# Side-chain changes at a nanobody interface with a tail assembly chaperone

The target is a tail assembly chaperone, or possibly one domain of it: MSDSDINEMVGSLFKELLDSVRVPEPLEVAPGLVVSNPTKKQANELMKATTEEDAQRIIFGDQFDRAMDLFDPQPIQVWNAFMEKYNEHFFRK

The starting binder is a nanobody (VHH): QLQLVESGGGLVQAGGSMRLSCAASRNIDDFLAGWHRQAPGKQRELVAKIFYGLTLYADSVKGRFTISRDNTKNTVYLQMNSLKVEDTAVYYCAAEPGFAWLMYWGQGTQVTVSS

Predicted starting complex, target first:
């Protein structure tokens, strides 16, 4: 949705929500590997995921292979720490 | 460390209603929370889960069950309406931090639906 499309919604509850909600900054995992705030659609897909790999593919999108190349050879504690930071960064109140 | 304690189970007639509660030992606002059930001789199955304003239901319970939460009480609820004999199971509360696949489980509460 473009900025001009959003301006057409002035006075609406939707515009009010856009203006008042603070979203976290994208999370830089490594140089050039950045995870964005999940959209409502991605959060729904995460809810439906039945395997950890499916969830990882949703989180990283087209960066999945690169992310797994980075994390797969590391101790599991590194992955667990990343997931804790991911959840804290995007979903913590 | 997180402890989950279910309550509200028991015996109910088919067509009836029952509300399960799951009290958490700490704040779980940022946890994915849910209910699973296991009938005798069957595998444990997802019933419903909730994460902030998002909910997911098993097809078998859609329209009859409602998951909700009260974050001020660290409690997750399952409202079960139009109960069927097939809903008979041990119901387990589950929670995990975000999408970490590090699930915490309650002890379970028996729900028995009689015809």
């Amino acid at each position: 949705m473009s900025d001009s499309d959003i301006n057409e919604m002035v006075g609406s509850l939707f515009k009010e929500l856009l203006d008042s909600v603070r979203v976290p900054e994208p999370l830089e995992v490594a140089p050039g590997l950045v995870v964005s705030n999940p959209t409502k659609k991605q959060a729904n897909e995460l809810m439906k995921a039945t395997t950890e790999e499916d969830a990882q593919r949703i989180i990283f999108g087209d960066q999945f292979d690169r992310a797994m190349d980075l994390f797969d050879p590391q101790p599991i504690q590194v992955w667990n720490a990343f997931m804790e930071k991911y959840n804290e960064h995007f979903f913590r109140k | 460390q997180l402890q989950l304690v279910e309550s509200g189970g028991g015996l109910v007639q088919a067509g009836g209603s029952m509300r399960l509660s799951c009290a958490a030992s700490r704040n779980i606002d940022d946890f994915l929370a849910g209910w699973h059930r296991q009938a005798p001789g069957k595998q444990r199955e997802l019933v419903a889960k909730i994460f902030y304003g998002l909910t997911l239901y098993a097809d078998s319970v859609k329209g009859r069950f409602t998951i909700s939460r009260d974050n001020t009480k660290n409690t997750v609820y399952l409202q079960m309406n139009s109960l069927k004999v097939e809903d008979t199971a041990v119901y387990y509360c589950a929670a995990e931090p975000g999408f970490a696949w590090l699930m915490y489980w309650g002890q379970g509460t028996q729900v028995t639906v009689s015809s």

Residues are numbered sequentially along each chain, without an antibody numbering scheme. The site joins two stretches of the target. One runs from a helix bearing A43, N44, L46, M47 and K48, through a loop of A49, T50 and T51, into a helix bearing E52 and A55. The other is a helix bearing N80, M83, E84, N87 and F91, followed by R92 near the end of the chain.

All three binding loops of the starting nanobody reach this surface. CDR1 lies beside target R92, CDR2 gathers around target M47, and CDR3 spans both stretches. Binder K49, in CDR2, forms a hydrogen bond to the backbone of target M47.

All structures and rankings here are computed, and none has been tested by experiment. Each variant is made from, and compared with, the baseline, meaning the best design up to that point.

## CDR1 and the aromatic residues of CDR3

The first variant changes F to G at position 31, a CDR1 residue with no consistent contact with the target. It ranks worse than the starting design, and the complex can no longer be modelled reliably. Direct contacts do not explain this. The ring may support the shape of the loop, which a flexible glycine would loosen.

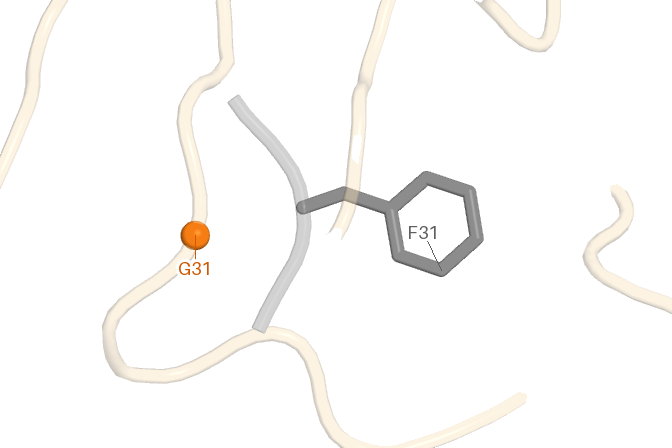
The change of F to G at position 31 is shown with the old side chain in gray and the new residue in orange; target residues, blue in close-ups, are too distant to be drawn here. The close-ups each come from a single predicted structure, whose polar contacts are dashed; some don't hold up in repeat predictions, and the text doesn't count them.

In CDR3, binder F99 rests against target L46, M47 and F91, and its backbone forms a hydrogen bond with target N87. With F to Y at position 99, the design ranks worse. No dependable binding arrangement emerges. Tyrosine differs only by a hydroxyl, so this nonpolar patch probably lacks either the room or a polar partner for that group.

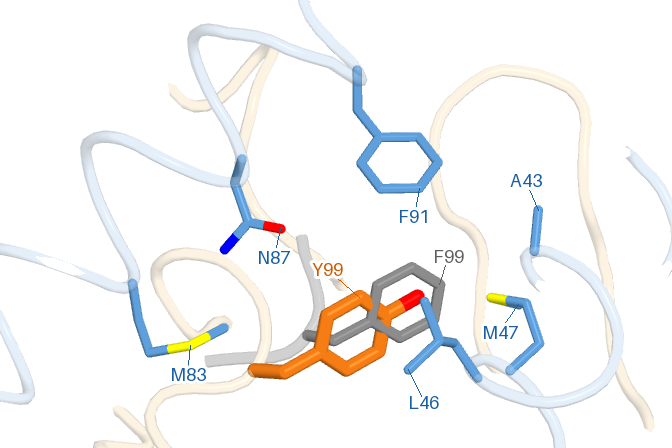
The change of F to Y at position 99 is shown among target A43, L46, M47, M83, N87 and F91.

The next change is W to F at position 101, where the tryptophan lies against target A49, T51, E52 and A55. This variant ranks better and becomes the baseline. The phenylalanine follows target A49, T50, T51 and E52, and its smaller ring may fit the loop more easily. Contacts also shift elsewhere. Binder F51 reaches target N87, and binder Y52 gains contact with target R92 while losing its hydrogen bond to the backbone of target F91. Binder L32 and L54 part from target M47 and N44, respectively, so the benefit may involve a broader resettling of the nanobody.

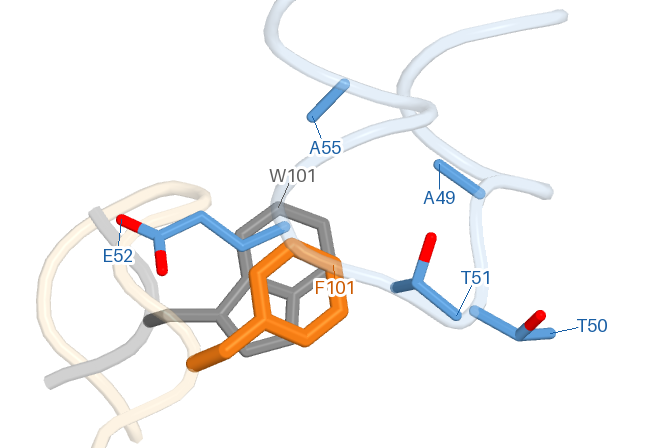
The change of W to F at position 101 is shown beside target A49, T50, T51, E52 and A55.

## The M47 helix and the adjoining loop

Binder L54 touches target A43, M47 and F91 in this baseline. A change of L to W at position 54 ranks worse. The tryptophan keeps target A43 and M47 and adds a hydrogen bond to N44, but it no longer meets F91. The new bond apparently does not compensate for a poorer fit between the two helices.

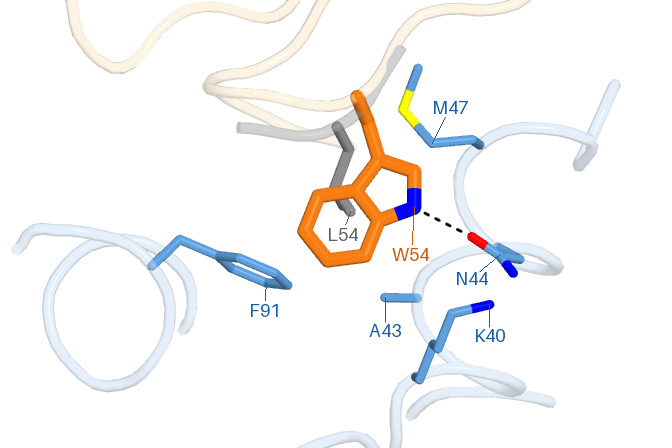
The change of L to W at position 54 is shown with target K40, A43, N44, M47 and F91.

Changing F to Y at position 101 adds a hydroxyl to the ring that runs along target A49 to E52. The result ranks worse than the baseline. Tyrosine still touches target T50, T51 and E52, and it forms a hydrogen bond to the backbone of A49. A hydroxyl must give up water to make such a bond, and here that cost may exceed the return.

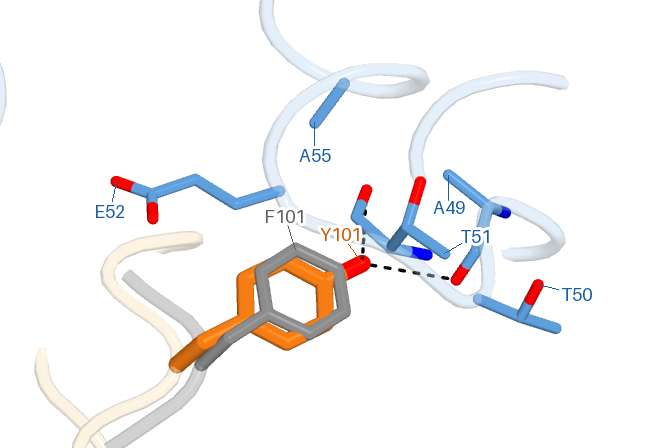
The change of F to Y at position 101 is shown against target A49, T50, T51, E52 and A55.

## CDR2 against target M47, K48 and F91

The ring of binder F51 bridges the two stretches of the site, touching target M47, N87 and F91. The variant with F to I at position 51 ranks far worse, and its placement on the target is uncertain. Isoleucine is also hydrophobic, but its shorter, branched side chain probably cannot cover the same surface as a flat ring.

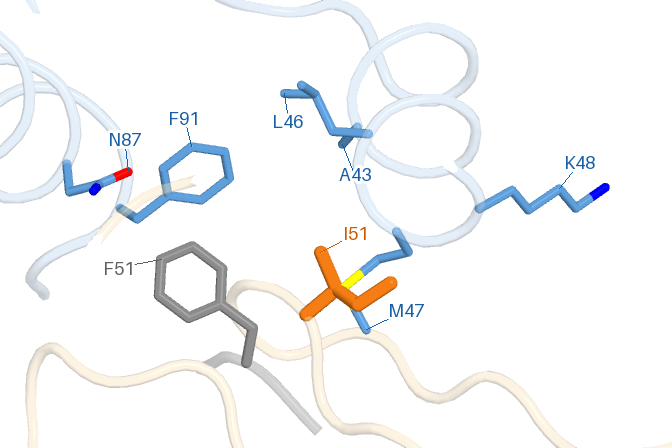
The change of F to I at position 51 is shown with the variant superimposed on the earlier design's pose, near target residues including M47, N87 and F91.

Its neighbour, binder Y52, leans against target F91 and R92. When the change is Y to R at position 52, the design ranks worse. Arginine contacts target F91, R92 and K93 and forms hydrogen bonds to the backbones of F91 and R92. However, binder D30 loses its salt bridge to target R92, and binder L54 leaves target A43. Positive charge beside an already basic chain end may disturb more than the new bonds repay.

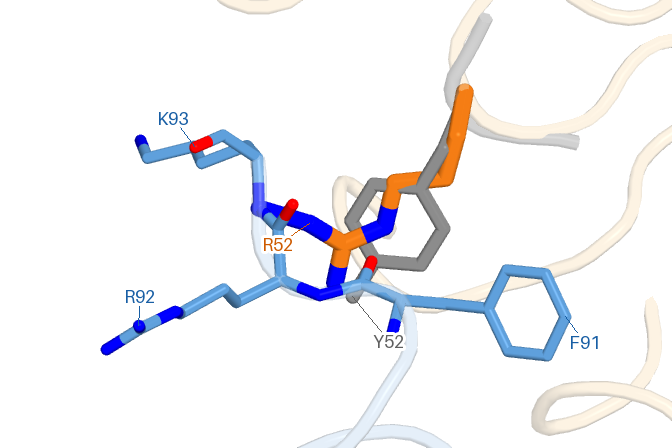
The change of Y to R at position 52 is shown next to target F91, R92 and K93.

A change of L to K at position 56 replaces a leucine that sits against target M47 and K48. It ranks worse, with no trustworthy model of the complex. Lysine plausibly weakens the nonpolar contact while bringing a like charge toward target K48.

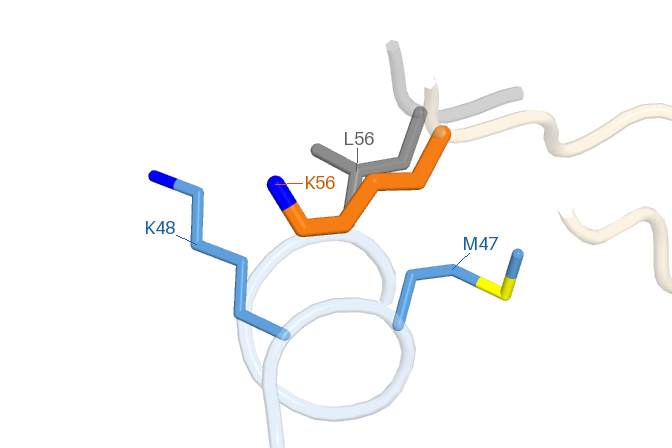
The change of L to K at position 56 is shown with target M47 and K48.

Another variant, L to Y at position 56, offers those same target residues an uncharged ring. This too ranks worse. Tyrosine retains target K48 but not M47, binder K49 stops resting against M47, and the backbone hydrogen bond from binder G98 to target N87 disappears. Together, the two variants suggest that a compact nonpolar side chain suits this position.

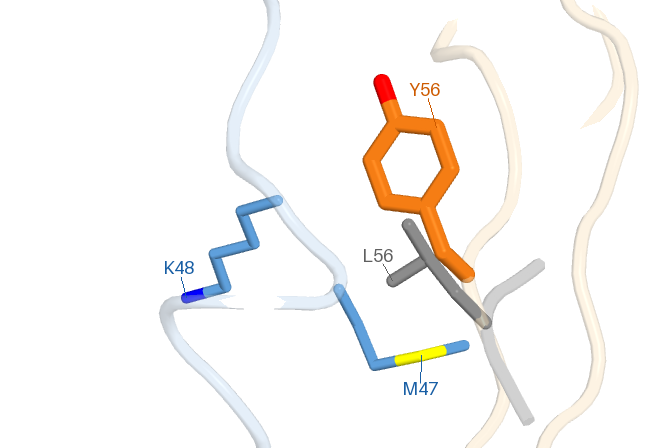
The change of L to Y at position 56 is shown beside target M47 and K48.

## Around target N87

Binder G98 meets target N87 through a backbone hydrogen bond. Changing G to Q at position 98 gives a design that ranks far worse and has no well-defined position on the target. Glycine may be needed because it lets the loop approach the helix closely, or because it allows a backbone bend that other residues resist.

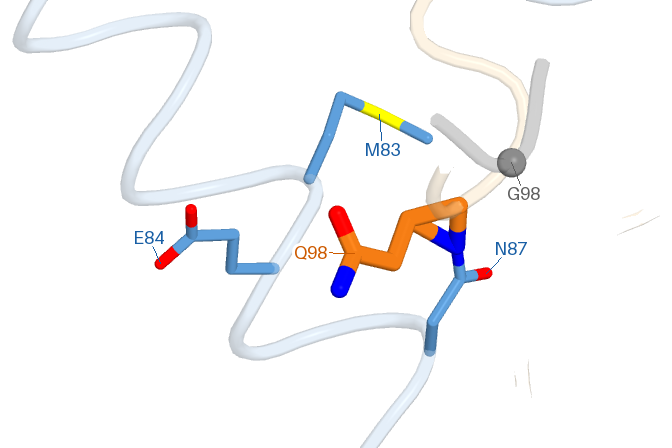
The change of G to Q at position 98 is shown facing target M83, E84 and N87.

The change of F to L at position 51 puts another aliphatic residue where the ring meets target M47, N87 and F91. Far worse is how this variant ranks, and its contacts cannot be assigned reliably. Leucine branches farther from the backbone than isoleucine, so the branch point alone is unlikely to explain the earlier result.

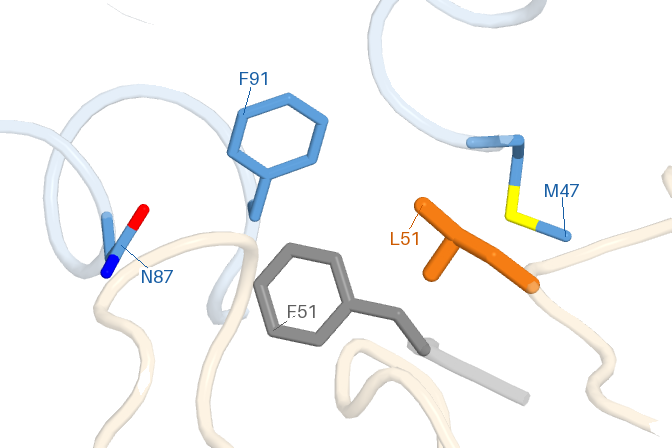
The change of F to L at position 51 is shown with target M47, N87 and F91.

With F to Q at position 51, the same patch is offered an amide that could in principle pair with target N87. The design again ranks far worse, and no convincing complex is predicted. Since both aliphatic and polar replacements fare badly, the size and flatness of phenylalanine probably matter here.

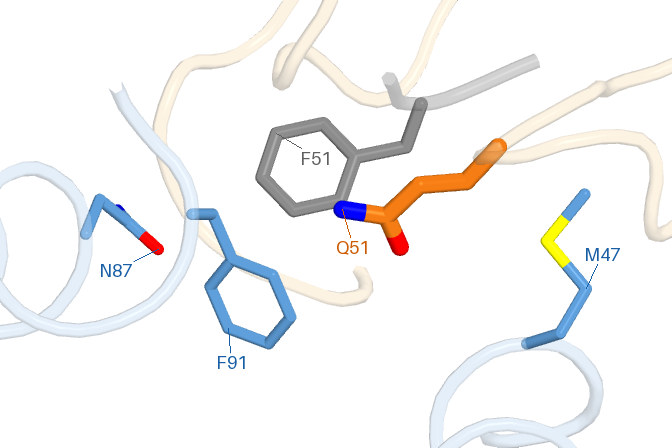
The change of F to Q at position 51 is shown among target M47, N87 and F91.

## CDR3 between the T50 loop and the M83 helix

Binder F101 still lies along target A49, T50, T51 and E52. A change of F to R at position 101 ranks far worse. Although arginine could in principle pair with target E52, the prediction settles on no clear arrangement. Of the residues tried here, a moderately sized ring without polar groups seems to fit best.

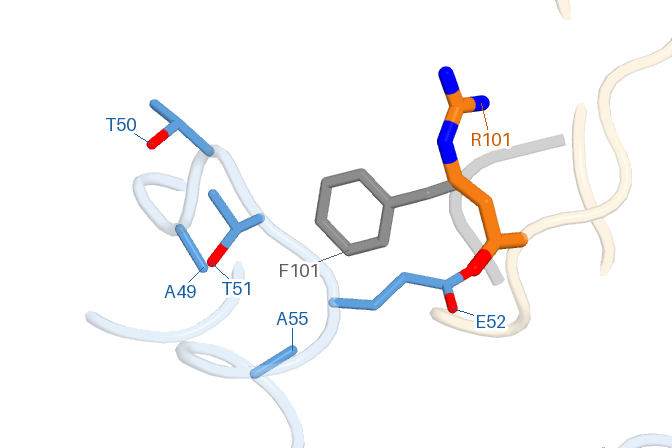
The change of F to R at position 101 is shown near target A49, T50, T51, E52 and A55.

Binder A100 only grazes target E52. The variant with A to S at position 100 ranks better, and the serine joins F101 in the baseline. It now contacts target M83, while binder D30 gains a hydrogen bond to target N87 and contact with F91. Binder F51 leaves target N87, binder Y52 no longer rests against target F91 and R92, and binder R26 approaches the like charge of target R92. The serine shows no hydrogen bond of its own to the target, so it may act by adjusting how the loops sit.

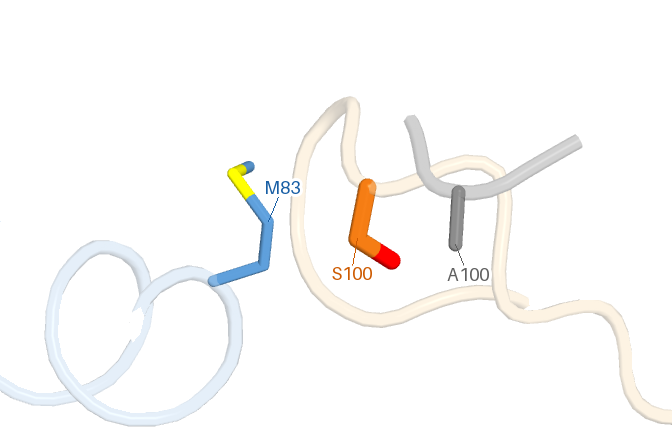
The change of A to S at position 100 is shown beside target M83.

Farther along CDR3, binder L102 touches target N80 and E84. Changing L to F at position 102 leaves the ranking about the same, and leucine is retained. The phenylalanine makes no lasting target contact, and the shifts just described for binder R26, D30, F51 and Y52 are reversed. Position 102 therefore seems to contribute little, and those shifts alone are unlikely to explain the benefit of S100.

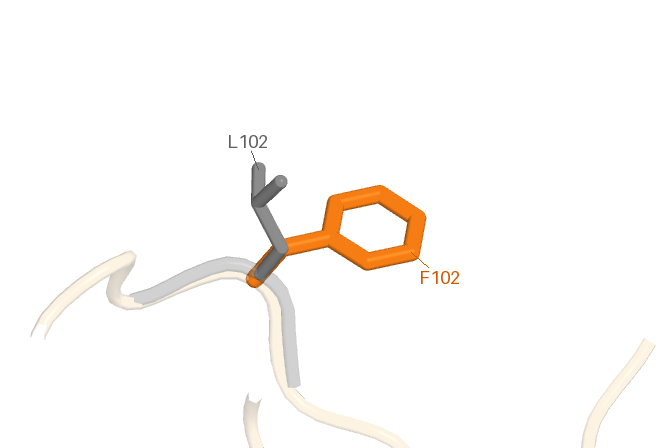
The change of L to F at position 102 is shown with the old binder superimposed on the new pose and no target residue near enough to be drawn.

## CDR2 beside the target's C-terminus

In the current baseline, binder Y52 forms a hydrogen bond to the backbone of target F91. With Y to L at position 52, the design ranks better and becomes the baseline. Leucine loses that bond and only brushes F91, so the contacts do not account for the gain. One possibility is that a smaller, neutral residue is easier to accommodate at this edge than tyrosine or arginine.

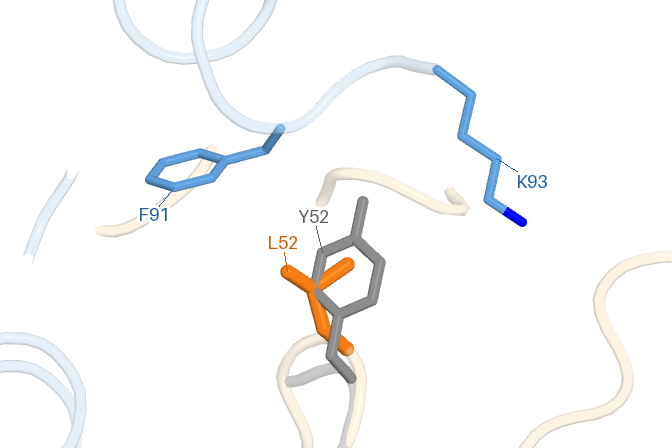
The change of Y to L at position 52 is shown with target F91 and K93.

## The whole interface

The best design overall combines W to F at position 101, A to S at position 100 and Y to L at position 52. It ranks far better than the starting nanobody, although its interface is predicted with only moderate confidence.

Its sequence is: QLQLVESGGGLVQAGGSMRLSCAASRNIDDFLAGWHRQAPGKQRELVAKIFLGLTLYADSVKGRFTISRDNTKNTVYLQMNSLKVEDTAVYYCAAEPGFSFLMYWGQGTQVTVSS

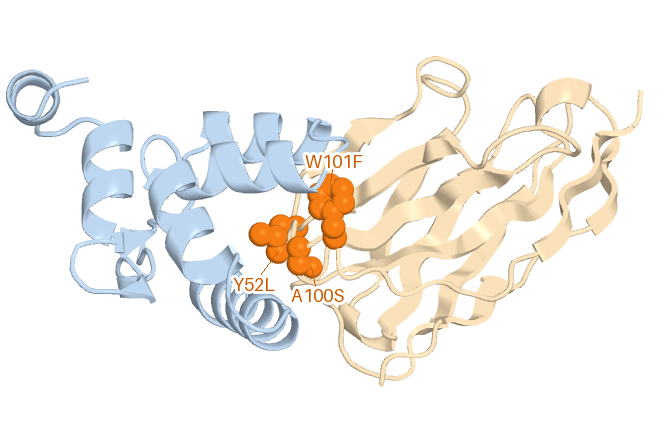
The whole final complex is shown with the target in pale blue, the binder in pale orange and the side chains that differ from the start as orange spheres.

The predictions favor a binder that covers target M47 and F91 with closely fitting nonpolar side chains. Binder F51 and F99 form this core, flanked by leucines at positions 54 and 56, while phenylalanine at 101 covers the loop around target T50. Glycine at 98 appears to keep the binder backbone within reach of target N87. Binder K49 bonds to the backbone of target M47, and binder D30 pairs with target N87 and R92, although no variant tests either position. Around the core, the predictions prefer serine at 100, leucine at 52 and the original phenylalanine at 31, while position 102 accepts leucine or phenylalanine.

The same predictions argue against removing the binder's ring at 51, adding hydroxyls to the rings at 99 or 101, enlarging 54, 56 or 98, and placing positive charge at 52, 56 or 101. New hydrogen bonds from positions 52, 54 and 101 each accompany a worse ranking, so on this target the predictions favor preserving the fit of the nonpolar core over adding polar contacts around it.